Q: The target is 8-oxo-dGTP diphosphatase from Actinomycetes.

Target sequence: MPNQVVVAGAIIRSGTVLVAQRNRPPELAGRWELPGGKVADGETEQGALVRELAEELGVAVAVGDRLGQDVALGETTVLRAYRVTLLDGEPHPRDHQALRWVAAADLDGVDWVPADRGWVPDLVAAL

Starting minibinder: LPKRLDRAAKEAVLARARERFPEVKIDRYLPGPEARMERAPVLLRHPNGTVKGARPKDFNAPWTEEELLEFIERYAQ

Folding the sequences together gives this model.
């Protein structure tokens, strides 16, 4: 099977990053992540991220450079983060339990989805 | 009532926008076979690599002309 890419957005505003609380699956429910989703066939990574963030949060975004390194999710999937700026709209949780703006000093205390925790140093550097 | 763009009207708006902003690549993005073009996000790919994008504010409806033009005018600069 071809490898799957999952994209995630580090949405940065005023020295904080937006984290989103997973609703599913049961083993991850309640943990926090950078919001995003799977890249579909025929999509670019940036296009997928625009679509996912619009669907999940109701916002217009600018997708910039990569943030941090790739994260392997098993043998067939890679997770990639991008720097994101809000253009329009206040984020609203359409698919997550909750949203939270987190400052650099508080990032270590977030109950991260395990895959995303490795980006904490990169997020601190970006804030 | 707000005027909702059909496919041809959306394409006409995008065509005019491409003439006005030739350095930005303006896409109507249609991921997958079930995507509806008139509701799909619009992507503005800037020369520096930044991609700015949005979908219609009403997720159950096509873009209005006003809302699409406002997005393009504001973010294709």
């Amino acid at each position: 099977m071809p490898n799957q890419v999952v994209v995630a957005g580090a949405i940065i505003r005023s020295g904080t990053v937006l984290v989103a609380q997973r609703n599913r699956p049961p083993e991850l429910a309640g943990r926090w992540e950078l919001p995003g989703g799977k890249v579909a066939d025929g999509e670019t990574e940036q296009g997928a991220l625009v679509r996912e963030l619009a669907e999940e949060l109701g916002v217009a975004v600018a997708v910039g450079d990569r943030l941090g390194q790739d994260v392997a999710l098993g043998e067939t999937t890679v997770l990639r983060a991008y720097r994101v700026t809000l253009l329009d709209g206040e984020p609203h949780p359409r698919d997550h339990q909750a949203l939270r703006w987190v400052a650099a000093a508080d990032l270590d205390g977030v109950d991260w989805v395990p895959a995303d925790r490795g980006w904490v140093p990169d997020l601190v550097a970006a804030l | 009532l707000p005027k909702r763009l059909d496919r041809a009207a959306k394409e006409a708006v995008l065509a005019r926008a491409r003439e006005r902003f030739p350095e930005v690549k303006i896409d109507r993005y249609l991921p997958g076979p079930e995507a509806r073009m008139e509701r799909a996000p619009v992507l503005l790919r800037h020369p520096n690599g930044t991609v700015k994008g949005a979908r219609p504010k009403d997720f159950n409806a096509p873009w209005t002309e006003e809302e699409l033009l406002e997005f393009i005018e504001r973010y294709a600069q």

A: Every structure here, and every gain, loss or lack of change, is a computational estimate rather than a measurement.

Q: The first round changes the binder's leucine 1 to methionine, tyrosine 29 to valine, arginine 45 to glutamate and phenylalanine 59 to proline. What happens?

A: Originally, Tyr29 rests against target Glu43 and Gly47, and Phe59 against target Arg94. Arg45 grazes target Thr44 and Gln46, while Leu1 has no stable contact. The variant comes out behind the start. Val29 keeps only Glu43, Pro59 hardly reaches Arg94, and Met1 and Glu45 hold no contact, so reduced packing may be responsible.

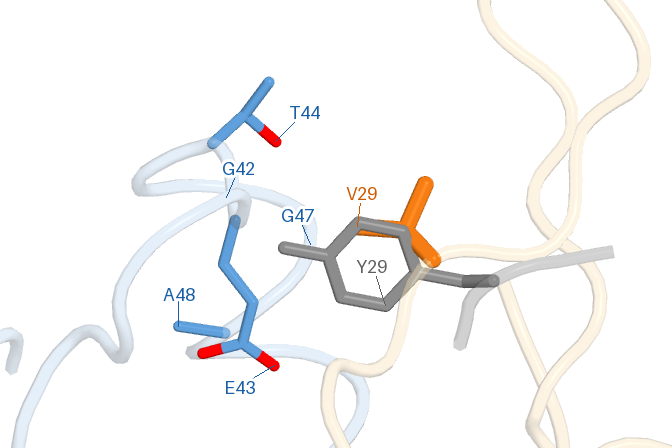
Tyrosine 29 to valine, with the old side chain gray, the new one orange and target residues, including Glu43 and Gly47, blue. The close-ups each come from a single predicted structure, whose polar contacts are dashed; a bond that most other predictions lack is treated as absent in the text.

Q: What about tyrosine 29 to arginine with arginine 55 to valine?

A: Tyr29 touches target Glu43 and Gly47; Arg55 touches target Ala54 and forms a salt bridge with target Glu55. The pair is far inferior to the start by the score. No reliable binding arrangement emerges, so the lost charge pairing is only a possible cause.

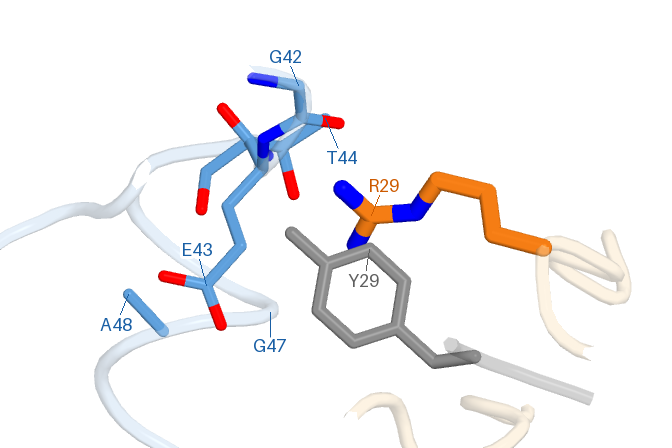
Tyrosine 29 to arginine, overlaid on the earlier pose near target Glu43 and Gly47.

Q: And arginine 55 to asparagine with phenylalanine 59 to arginine?

A: These loop residues meet target Ala54, Glu55 and Arg94. Replacing them is predicted to be very harmful. Asn55 keeps the alanine contact but loses the salt bridge. Arg59 lies against Glu55 and hydrogen-bonds to its backbone, but also presses on the positive Arg94. Repulsion probably compounds the lost attraction.

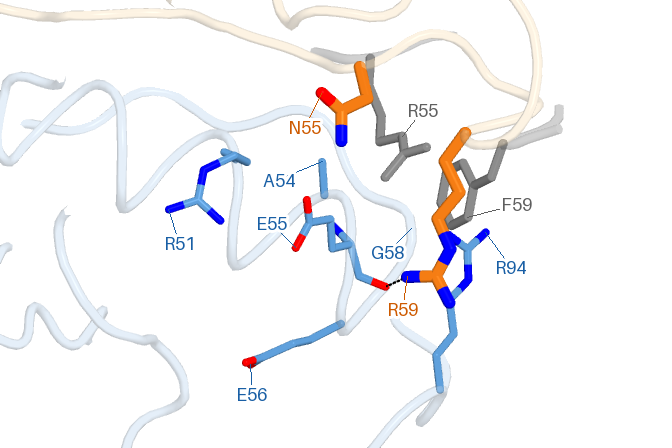
Phenylalanine 59 to arginine and arginine 55 to asparagine, near target Glu55 and Arg94.

Q: How do arginine 45 to histidine and lysine 52 to leucine fare?

A: Arg45 skims target Thr44 and Gln46, and Lys52 lies on target Ala62 and Leu87. This variant falls far behind the start. Its placement is uncertain, leaving no contacts to explain why.

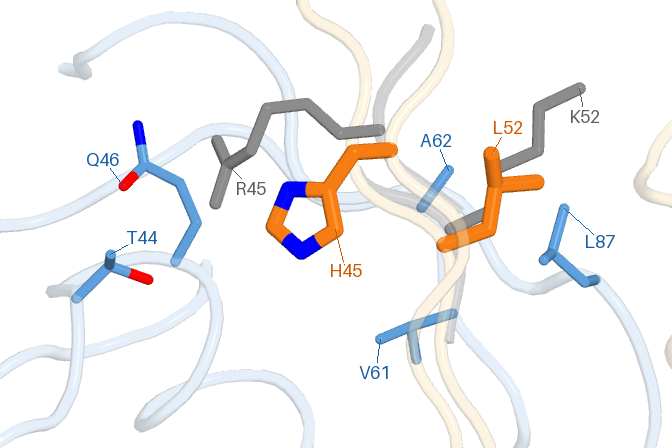
Lysine 52 to leucine and arginine 45 to histidine, near target Thr44, Ala62 and Leu87.

Q: What comes of tyrosine 29 to leucine and phenylalanine 59 to aspartate?

A: The first ring covers target Glu43 and Gly47, the second target Arg94. The score rates the result inferior to the start. Leu29 touches target Gly47 and Arg51, and Asp59 forms a salt bridge with Arg94. An exposed charge pair may not repay the loss of aromatic packing.

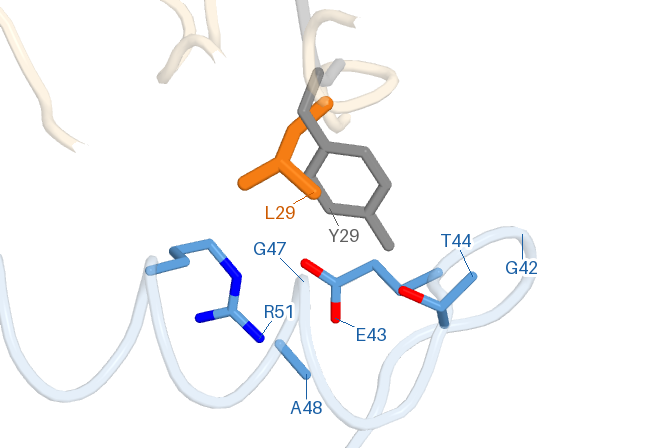
Tyrosine 29 to leucine, near target Gly47 and Arg51.

Q: And proline 31 to tyrosine with glycine 49 to phenylalanine?

A: Pro31 sits against target Glu43, and Gly49 brushes target Val63. The prediction puts this pair far behind, without a dependable pose. Proline and glycine often shape turns, so the binder's backbone may be disturbed.

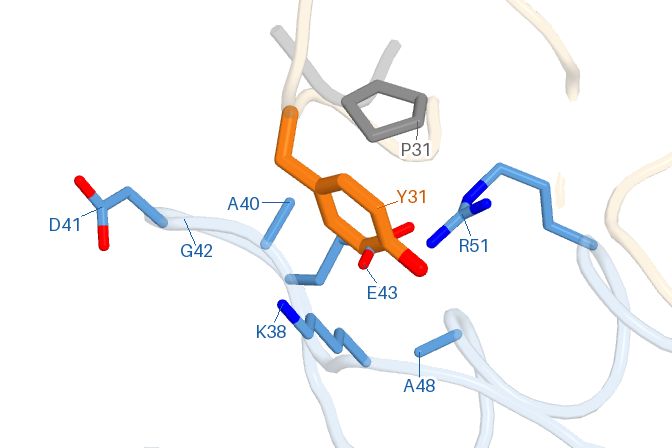
Proline 31 to tyrosine, overlaid on the earlier pose near target Gly42 and Glu43.

Q: What if tyrosine 29 to arginine accompanies tyrosine 75 to isoleucine?

A: Tyr29 meets target Glu43 and Gly47, while Tyr75 leans on target Leu87 and hydrogen-bonds to its backbone. The combination is predicted to be very harmful, and the complex is unresolved. Isoleucine's side chain cannot make that bond, which may contribute.

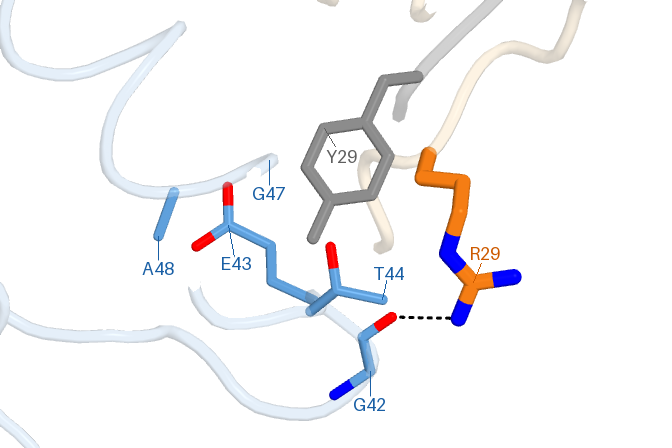
Tyrosine 29 to arginine, near target Glu43 and Gly47.

Q: How about phenylalanine 71 to glutamate and tyrosine 75 to glutamine?

A: From the binder's second helix, Phe71 lightly touches target Ala60 and Leu87, and Tyr75 holds that same leucine. This design is far inferior by the score and cannot be placed reliably. Polar replacements plausibly suit this nonpolar patch poorly.

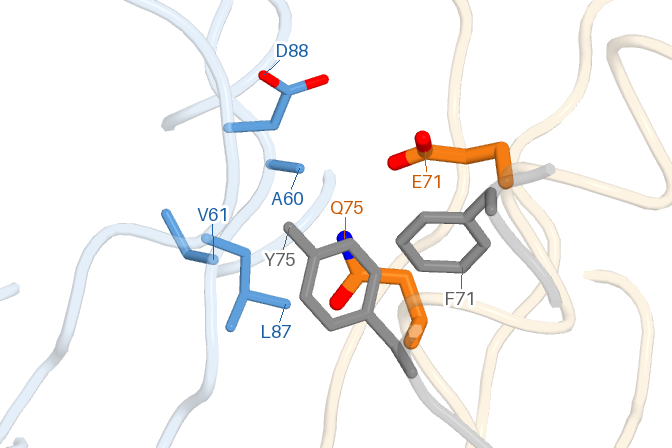
Tyrosine 75 to glutamine and phenylalanine 71 to glutamate, overlaid on the earlier pose near target Ala60 and Leu87.

Q: What do threonine 50 to arginine and phenylalanine 59 to arginine do?

A: Thr50 grazes target Ala62 and Val63, and Phe59 rests on target Arg94. The variant comes out far behind. Its geometry is uncertain, though like charges could again be meeting at Arg94.

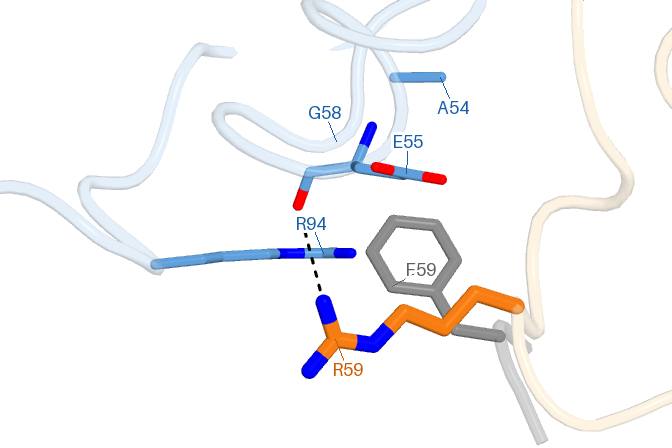
Phenylalanine 59 to arginine, near target Glu55 and Arg94.

Q: And tyrosine 29 to histidine with leucine 43 to methionine?

A: Both touch target Gly47, with Tyr29 also reaching target Glu43 and Leu43 target Val50. The predicted harm is large, with no trustworthy contacts to explain it. The start remains the best design so far.

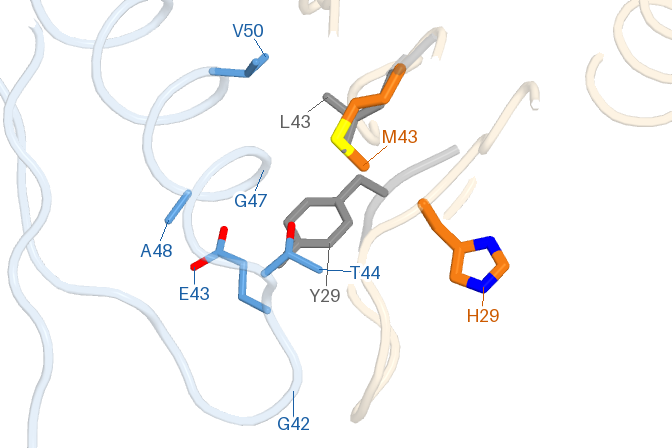
Tyrosine 29 to histidine and leucine 43 to methionine, near target Glu43, Gly47 and Val50.

Q: What about proline 41 to valine with lysine 57 to arginine?

A: Pro41, in the binder's second strand, just reaches target Arg51, and Lys57 forms a salt bridge with target Asp88. The pair comes out ahead, and both substitutions carry forward. Val41 now rests against Arg51, Arg57 keeps the bridge, and binder Phe59 gains contact with target Ala54. Valine suits strands and may pack better, though its effect is not isolated.

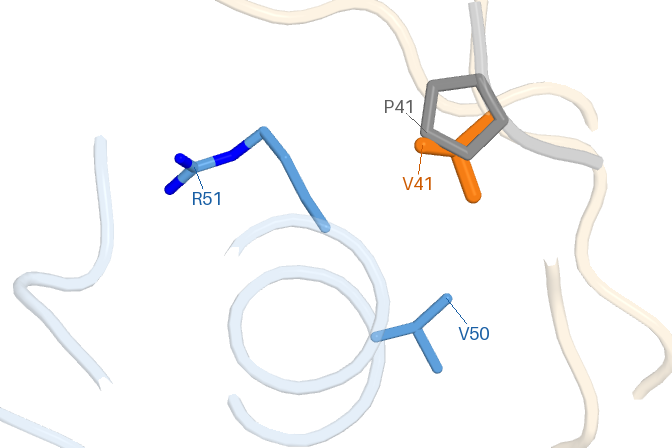
Proline 41 to valine, near target Val50 and Arg51.

Q: How do tyrosine 29 to alanine and alanine 35 to glycine fare?

A: Tyr29 currently touches and hydrogen-bonds to target Glu43, while Ala35, in a loop, has no lasting contact. By the score this is superior, becoming the best design so far. Ala29 meets target Arg51, and Gly35 stays unengaged. Binder Leu30 gains target Glu43, Phe59 trades target Ala54 for Gly58, and Arg55 loses its packing and bridge with target Glu55. The smaller residues may let the interface resettle.

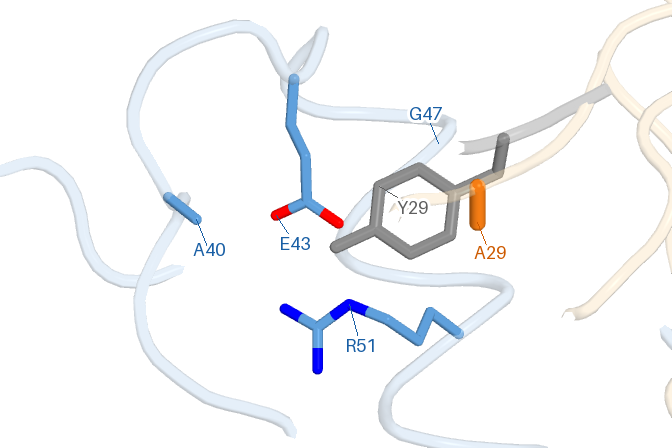
Tyrosine 29 to alanine, near target Glu43 and Arg51.

Q: The next round combines alanine 29 to tyrosine, valine 51 to arginine, glycine 53 to isoleucine and tyrosine 75 to lysine. What happens?

A: Ala29 touches target Arg51, Val51 target Gln46, and Tyr75 target Leu87. Val51 and Gly53, in the binder's third strand, also make backbone hydrogen bonds with target Val63 and Val61, respectively. The variant lands far behind the best design so far, with no convincing pose. Added bulk may obstruct the strand pairing.

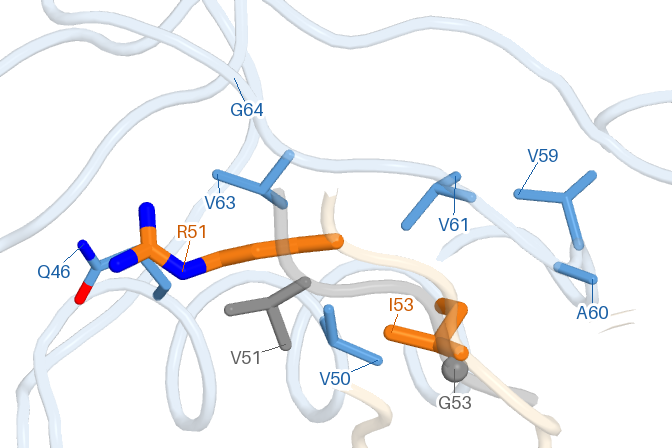
Valine 51 to arginine and glycine 53 to isoleucine, overlaid on the earlier pose near target Val61 and Val63.

Q: And leucine 30 to isoleucine, alanine 54 to arginine, arginine 55 to phenylalanine and phenylalanine 59 to isoleucine?

A: Leu30 contacts target Glu43, binder Ala54 target Ala60, and Arg55 target Ala54. Phe59 spans target Glu55, Gly58 and Arg94. Together the substitutions are predicted to be very harmful. Without a reliable complex, the cause stays open.

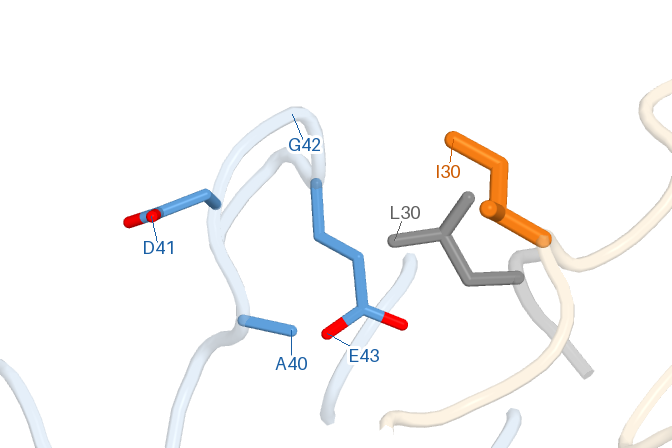
Leucine 30 to isoleucine, overlaid on the earlier pose near target Glu43.

Q: What follows from phenylalanine 59 to proline and leucine 69 to glutamate?

A: Phe59 covers those same three target residues, while Leu69, in the second helix, has no steady partner on the target. The result is inferior by the score. Pro59 retains only target Arg94, Glu69 gains nothing, and binder Arg55 approaches Arg94's like charge. Lost packing and repulsion may both matter.

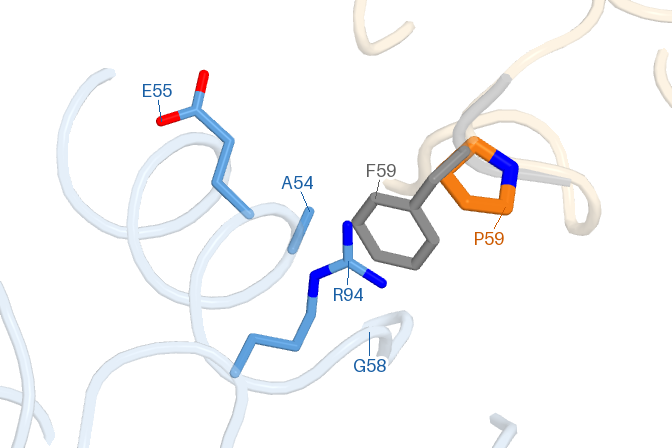
Phenylalanine 59 to proline, near target Glu55, Gly58 and Arg94.

Q: How about lysine 52 to aspartate with glycine 53 to phenylalanine?

A: Lys52 lies across target Ala62 and Leu87, and Gly53 pairs with target Val61. This comes out far behind, with placement uncertain. Aspartate lacks lysine's long carbon chain, and a ring might crowd the paired strands.

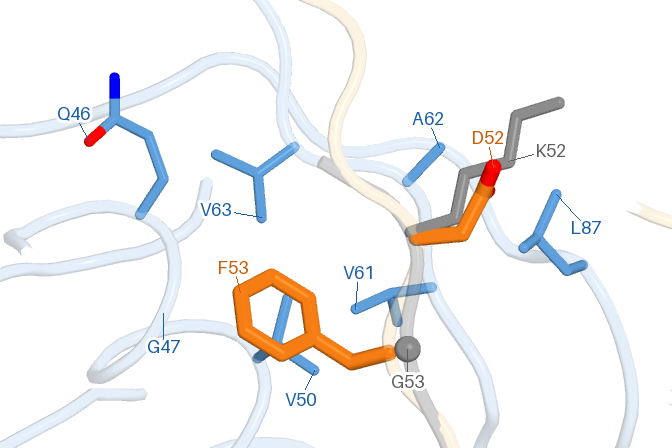
Glycine 53 to phenylalanine and lysine 52 to aspartate, overlaid on the earlier pose near target Val61, Ala62 and Leu87.

Q: And leucine 43 to histidine, valine 51 to tyrosine, lysine 52 to isoleucine and tyrosine 75 to phenylalanine?

A: Leu43 meets the target helix at Gly47 and Val50. Val51 engages target Gln46 and Val63, Lys52 target Ala62 and Leu87, and Tyr75 also Leu87. The prediction finds the set very harmful and yields no firm pose. Altered packing and the missing Tyr75 hydroxyl are both plausible causes.

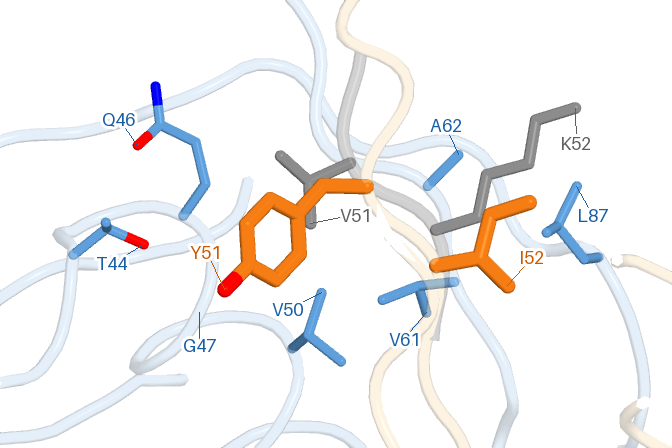
Valine 51 to tyrosine and lysine 52 to isoleucine, near target Gln46, Ala62 and Leu87.

Q: What about alanine 8 to glutamate, lysine 10 to phenylalanine, arginine 39 to asparagine and arginine 57 to lysine?

A: Only Arg57 steadily engages the target, through its salt bridge with Asp88; the others sit in the first helix and a loop. The variant comes out ahead and becomes the best design so far. None of the new residues holds a contact, and binder Ala29 and Leu30 lose theirs, so the contacts do not explain the gain.

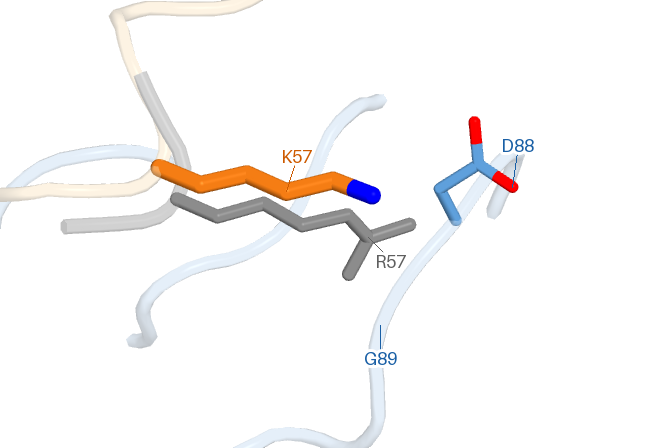
Arginine 57 to lysine, near target Asp88 and Gly89.

Q: How do glycine 53 to glutamine and alanine 54 to serine fare?

A: Gly53 bonds to the backbone of target Val61, and binder Ala54 rests on target Ala60. The pair is far inferior by the score, with no dependable arrangement. As with the other Gly53 replacements, there may be too little room for a side chain.

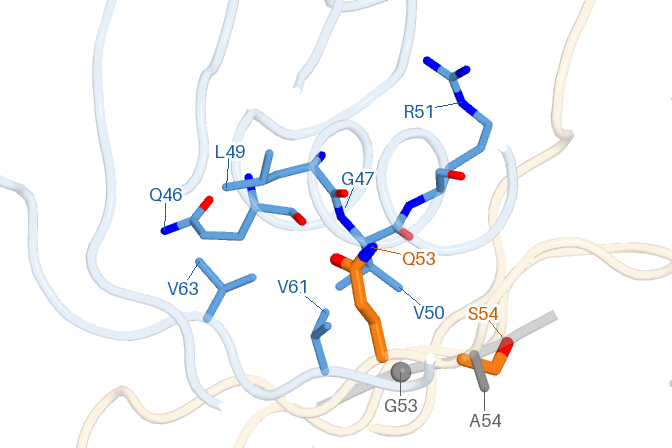
Glycine 53 to glutamine and alanine 54 to serine, overlaid on the earlier pose near target Val50 and Val61.

Q: Which design is best overall?

A: It carries alanine 8 to glutamate, lysine 10 to phenylalanine, tyrosine 29 to alanine, alanine 35 to glycine, arginine 39 to asparagine and proline 41 to valine, with position 57 back to lysine. It comes out far ahead of the start, with a confidently predicted interface.

Final sequence: LPKRLDREAFEAVLARARERFPEVKIDRALPGPEGRMENAVVLLRHPNGTVKGARPKDFNAPWTEEELLEFIERYAQ

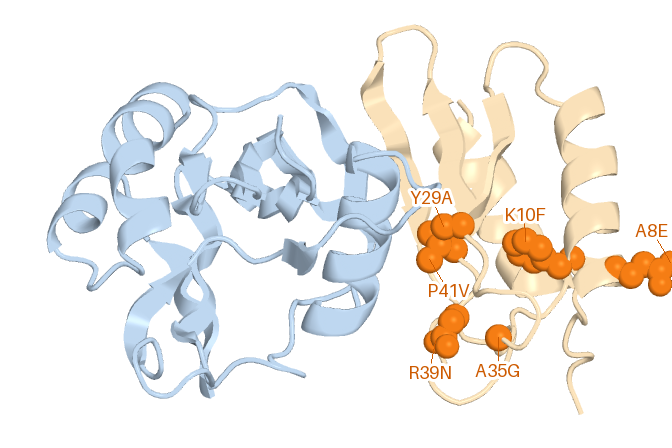
The whole final complex, with the target pale blue, the binder pale orange and side chains that differ from the start as orange spheres.

Q: What does this target want from a binder?

A: The predictions favor a binder strand whose Val51 and Gly53 pair with the backbone of target Val63 and Val61. Along it, the long Lys52 covers target Ala62 and Leu87, and the small Ala54 meets target Ala60. Nonpolar Val41 and Leu43 fit the target helix at Gly47, Val50 and Arg51, while Arg45 hydrogen-bonds to target Thr44. They also favor a positive Arg55 beside target Glu55, an aromatic Phe59 over target Glu55, Gly58 and Arg94, and Tyr75's ring and hydroxyl at target Leu87.

Binder position 29 can be small, and a salt bridge from position 57 appears dispensable. The predictions disfavor variants that add bulk at binder positions 51 and 53, replace Lys52, Phe59 or Tyr75, or bring positive charge close to target Arg94. Because the substitutions always come in groups, each single-position preference remains an inference.